# A minibinder against a DUF4304 domain-containing protein

The target was a DUF4304 domain-containing protein, or possibly one domain of it, from the Bacteroidota/Chlorobiota group. Its binding site spanned helices, strands and loops, mixing aromatic side chains with polar and charged ones.

Target sequence: MKWSKLKKTIEDKFADCLKDRVHIYTTRYTTGSYFMVRSWITIDKEEIANFSTPENSSKYGWNTPDIDKRIEPEERTEGQAVEKGEFSGYDFTDACFEYLNLNIDAALESENPIIRSFAMLDRRLGKRRLKLLRDQDSSDLHPLVFRMLNFRLQCEKIN

Starting binder, 64 residues: NEFLRQKFARQHEELEQIFKMLVENAIKAAGGDTEKAARAIRELTRQFREKVRALRAKFADALQ

The binder's first helix ran from the target's helical Tyr90, Asp94 and Phe97 to its strand residues Tyr34, Phe35 and Met36. Both binder helices met a target loop at Trp62. All structures and binding changes described here were computational predictions, not observations. Each candidate was built on and compared with the baseline, the best design up to that point.

## 1. R10K and K20I

Binder Arg10 formed a salt bridge with target Asp94 and lay against Phe97, while binder Lys20 rested on target Tyr34. The variant was predicted to bind far worse and was dropped. It could not be placed reliably on the target, so its contacts were unknown, and neither substitution could be blamed alone.

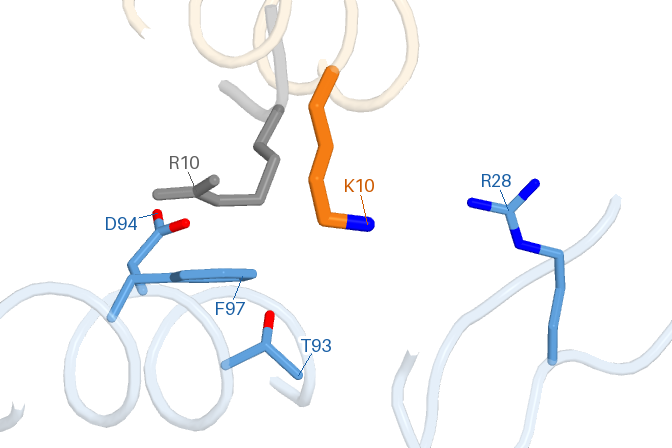
R10K near target Asp94 and Phe97, with the old side chain gray, the new one orange and target residues blue. Each close-up shows one of several predicted models, with close polar atoms joined by dashes; the description keeps to bonds found in a majority of the models.

## 2. E13H and E14M

Binder Glu13 formed a salt bridge with target Arg28, touched Phe35 and hydrogen-bonded to Tyr90. Binder Glu14 hydrogen-bonded to target Ser88 and touched Tyr90. With both substitutions engineered in, the binder was modelled as a looser partner. The new residues still met the aromatic rings but lost the polar interactions, which new binder links to target Asp94 and Glu98 apparently could not replace.

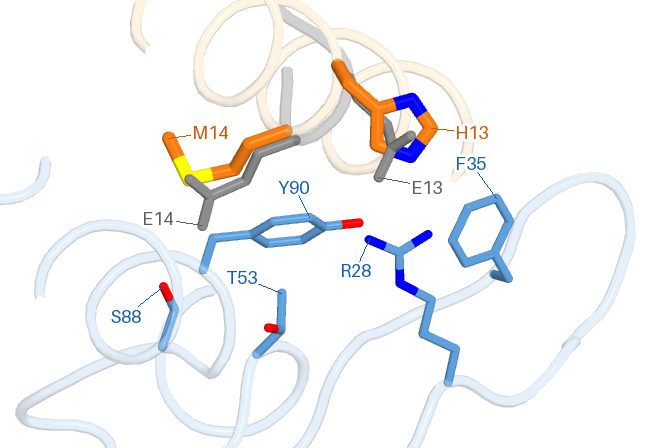
E13H and E14M near target Arg28, Phe35, Ser88 and Tyr90.

## 3. Q17M and L44I

Binder Gln17 lay against target Phe35 and hydrogen-bonded to its backbone, while Leu44, on the binder's second helix, grazed target Trp62. In this variant, predicted binding was about as strong as in the baseline, which was retained. Met17 touched target Tyr34 and Phe35, perhaps offsetting the lost hydrogen bond, and Ile44 remained at the fringe of Trp62.

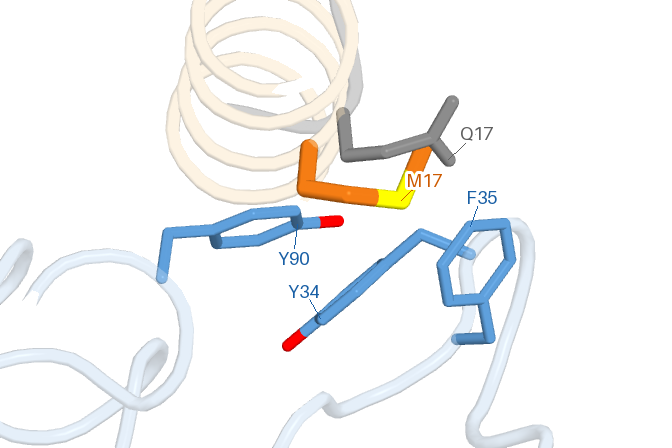
Q17M near target Tyr34, Phe35 and Tyr90.

## 4. L44Q

Binder Leu44 made only glancing contact with target Trp62. Per the model, L44Q raised affinity, and the variant became the baseline. Gln44 hydrogen-bonded to Trp62, which neither a leucine nor an isoleucine side chain could do. That bond probably outweighed contacts lost elsewhere with target Tyr34, Ser57 and Asn63.

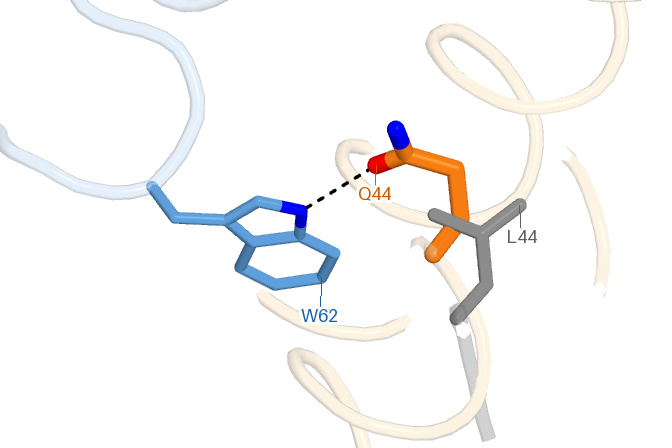
L44Q beside target Trp62.

## 5. L4E and Q11R

On the binder's first helix, Leu4 had no lasting target contact and Gln11 only brushed target Asp94. The variant was predicted to be a better binder than the baseline, and both substitutions were carried forward. Arg11 lay against target Tyr90 and formed salt bridges with Asp91 and Asp94, while binder Lys7 also reached Asp94. Glu4 stayed off the interface. A positive charge facing this acidic patch was the likelier explanation, although neither substitution was tested alone.

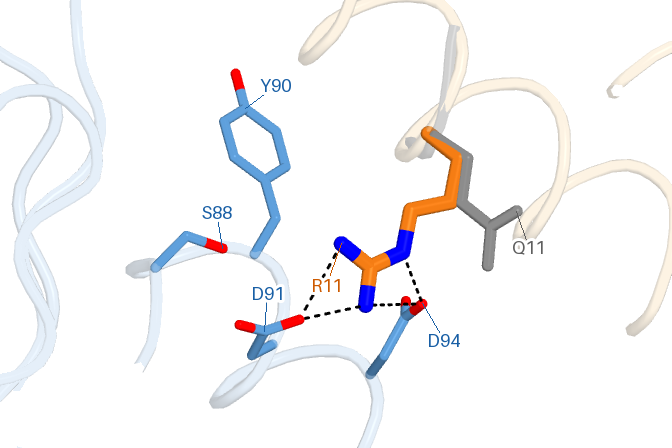
Q11R near target Tyr90, Asp91 and Asp94.

## 6. Q47Y and F48Y

Gln47 and Phe48, on the binder's second helix, both leaned against target Trp62. Predicted binding came out about the same, so the baseline stood. Both tyrosines kept that contact, and binder Arg11 settled against target Asp91. The added hydroxyl groups seemingly found no useful partner.

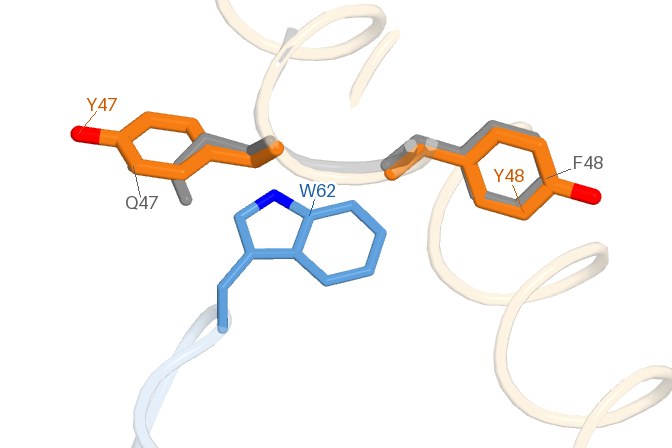
Q47Y and F48Y beside target Trp62.

## 7. K20L

Binder Lys20 rested on the strand residue Tyr34 of the target. Introducing K20L made the binder a far looser partner in the prediction. Leu20 still touched Tyr34, though binder Met21 lost contact with target Pro54. The contacts explained little of so large a drop; lysine's reach, or its positive charge near an aromatic ring, may have mattered.

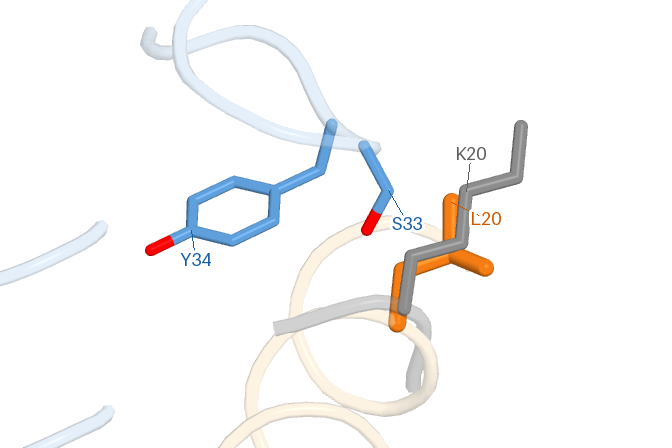
K20L near target Ser33 and Tyr34.

## 8. K20L and Q44L

Binder Lys20 touched target Tyr34, and binder Gln44 hydrogen-bonded to target Trp62. In this variant, computed binding was weaker than in the baseline. Leu20 kept its contact, but Leu44 lost the hydrogen bond. Binder Gln47 and Lys51 regained hydrogen bonds to target Trp62 and Asn63 respectively, possibly explaining why the drop was smaller than with K20L alone.

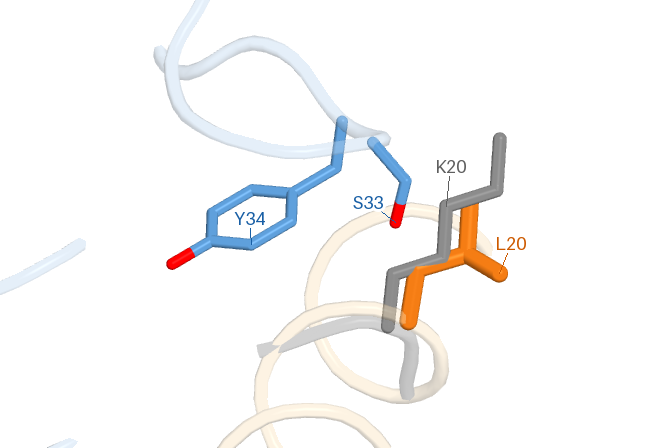
The K20L substitution of this pair, near target Ser33 and Tyr34.

## 9. F48Y

Binder Phe48 sat against target Trp62. According to the model, F48Y left affinity essentially unaltered, and it was not kept. Tyr48 made the same contact, suggesting that either aromatic ring suited this spot.

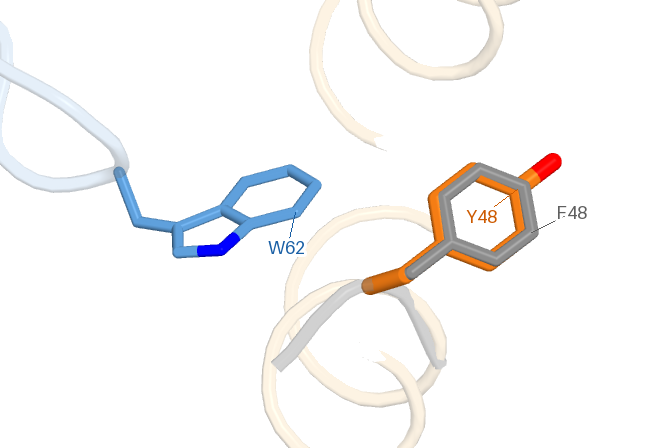
F48Y beside target Trp62.

## 10. A40V and F48Y

On the binder's second helix, Ala40 had no persistent target contact, while Phe48 touched target Trp62. The variant was computed to be a better binder than the baseline and replaced it. Val40 stayed off the interface and Tyr48 stayed on Trp62. Binder Arg11, Gln17 and Ile18 gained contact with target Asp91, Tyr34 and Thr53 respectively, while binder Met21 left target Pro54. Since F48Y alone had been neutral, A40V made the difference, by itself or together with Tyr48, perhaps by adjusting how the helices sat together.

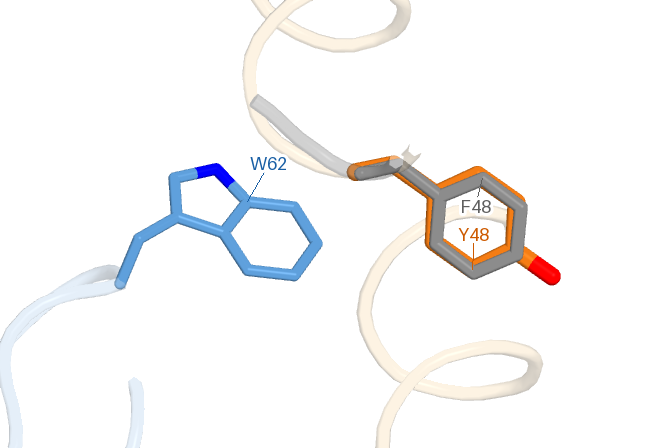
The F48Y substitution of this pair, beside target Trp62.

## 11. K7N and R11Y

Binder Lys7 touched target Asp94, and binder Arg11 paired with target Asp91 and Asp94 while resting on Tyr90. This variant was expected to bind far worse. Asn7 left the interface, and Tyr11 touched Asp94 without a salt bridge. Binder Glu13 lost target Tyr90, and binder Phe3 lost target Phe97. Binder Glu14 now sat near Asp94, so removing both positive charges probably exchanged attraction for repulsion.

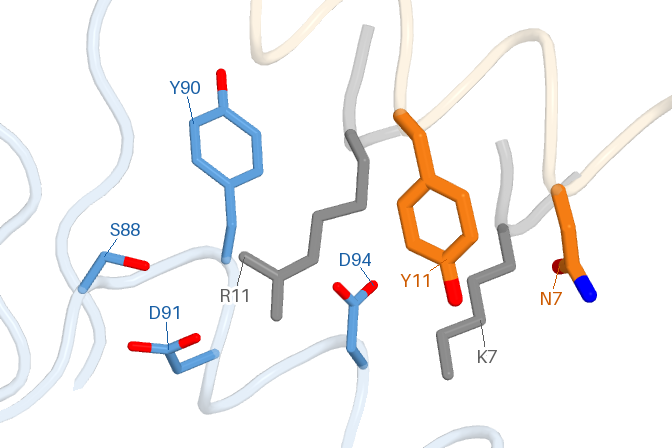
K7N and R11Y near target Tyr90, Asp91 and Asp94.

## 12. K20L and Q44L

This pair recurred on the baseline carrying Val40 and Tyr48, where binder Lys20 still met target Tyr34 and binder Gln44 bonded to target Trp62. With both substituted, the binder was predicted to be a much looser partner. Leu20 kept Tyr34, but Leu44 only skimmed Trp62. Binder Glu24 also lost its hydrogen bonds to target Ser33, and binder Ile18 left target Thr53, which may have deepened the penalty this time.

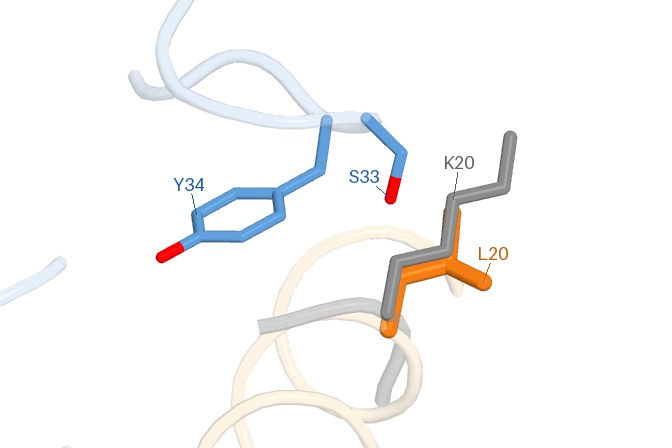
K20L with target Ser33 and Tyr34.

## 13. R11L and E13W

Binder Arg11 formed salt bridges with target Asp91 and Asp94, as binder Glu13 did with target Arg28. In this variant, modelled binding was far weaker than in the baseline. Leu11 scarcely reached Asp94, and Trp13 touched target Phe35 and Tyr90 without polar bonds. Binder Glu14 lost target Ser88 and again approached the like-charged Asp94. Hydrophobic bulk apparently could not stand in for matched charges, though each substitution's share was unresolved.

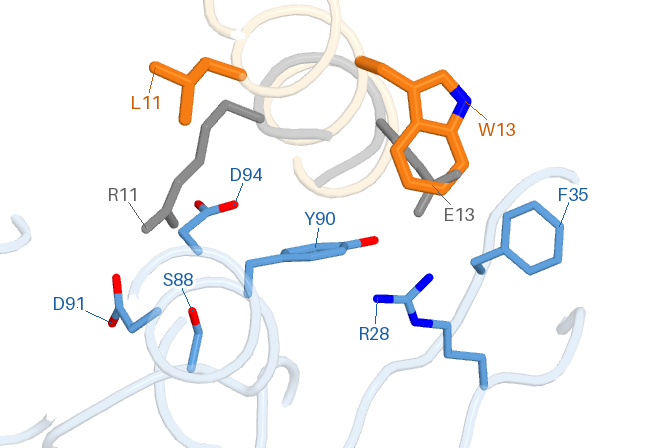
R11L and E13W near target Arg28, Phe35, Tyr90, Asp91 and Asp94.

## 14. Q17N

Binder Gln17 touched target Tyr34 and Phe35 and hydrogen-bonded to the latter's backbone. Per the model, Q17N lowered affinity. Asn17 kept all these contacts, so they did not explain the result. Because the longer methionine had been tolerated in candidate 3, side-chain length may have mattered more than the hydrogen bond.

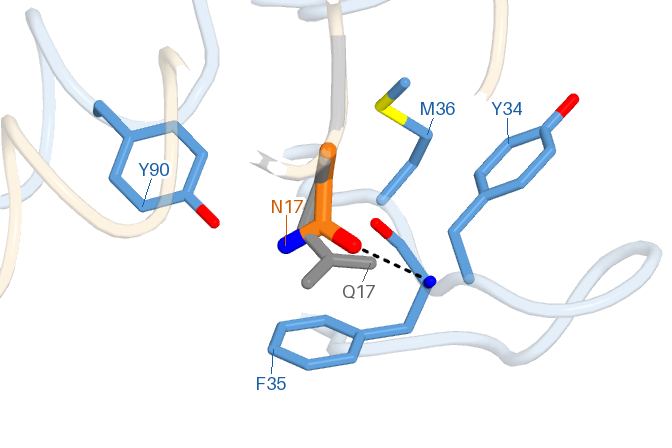
Q17N near target Tyr34, Phe35 and Met36.

## 15. Q44L and Y48K

Binder Gln44 hydrogen-bonded to target Trp62, and binder Tyr48 lay against the same residue. The variant was predicted to be a far worse binder than the baseline. Lys48 still touched Trp62, but Leu44 hardly did. Losing the hydrogen bond and the aromatic ring together probably loosened the fit around this loop, despite regained hydrogen bonds from binder Gln47 and Lys51.

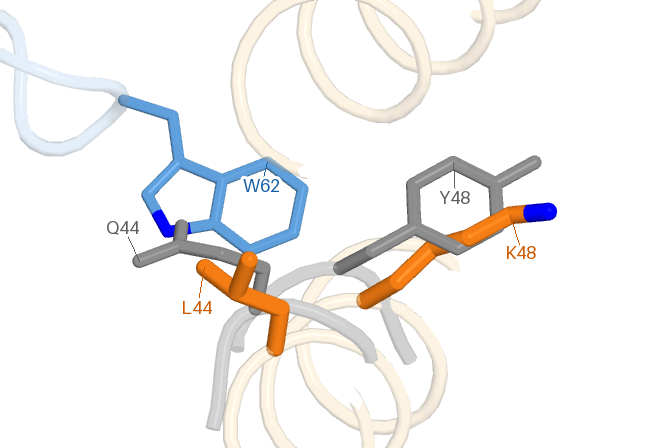
Q44L and Y48K beside target Trp62.

## 16. K20T

Binder Lys20 lay against target Tyr34. The prediction for K20T was much worse binding. Thr20 still touched Tyr34, but binder Gln17 shifted from target Tyr34 to Met36, and binder Ile18 lost target Thr53. Polar threonine fared poorly, as hydrophobic leucine had, suggesting a need for lysine's length or charge.

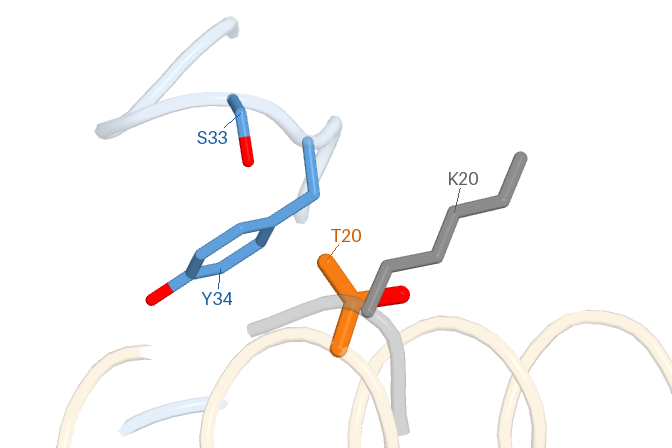
K20T near target Ser33 and Tyr34.

## The final design

Candidate 10 was the best overall. It carried L4E, Q11R, A40V, L44Q and F48Y, had a confidently modelled interface, and was predicted to bind far better than the starting binder.

Final sequence: NEFERQKFARRHEELEQIFKMLVENAIKAAGGDTEKAARVIREQTRQYREKVRALRAKFADALQ

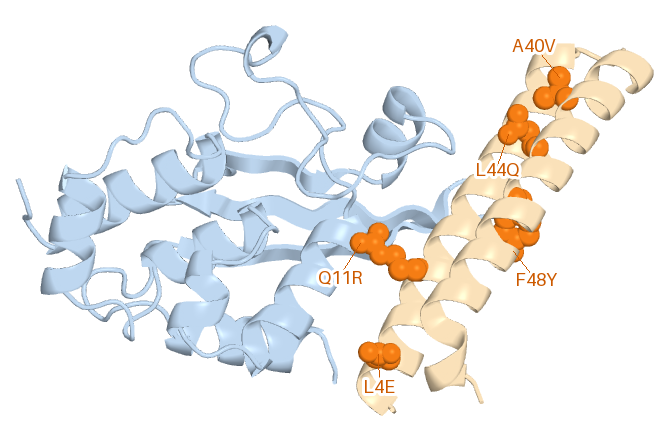
The final complex, with the target pale blue, the binder pale orange and side chains that differ from the start as orange spheres.

## What the predictions favored

Along the binder's first helix, the predictions favored complementary charges: Arg10 and Arg11 facing the target's acidic Asp91 and Asp94 patch, Lys7 nearby, and Glu13 facing target Arg28. Binder Glu14 supplied a hydrogen bond to target Ser88. Around target Tyr34 and Phe35, they favored long side chains, with glutamine or possibly methionine at binder position 17 and lysine at 20.

Target Trp62 was best served by binder Leu15, Ile18, Phe19 and Leu22 as a hydrophobic surround, a hydrogen-bonding Gln44, and an aromatic residue at 48. Binder Val40 helped from outside the interface, at least alongside Tyr48. The changes to avoid were removing the first helix's salt bridges, shortening Gln17, replacing Lys20 and returning position 44 to leucine.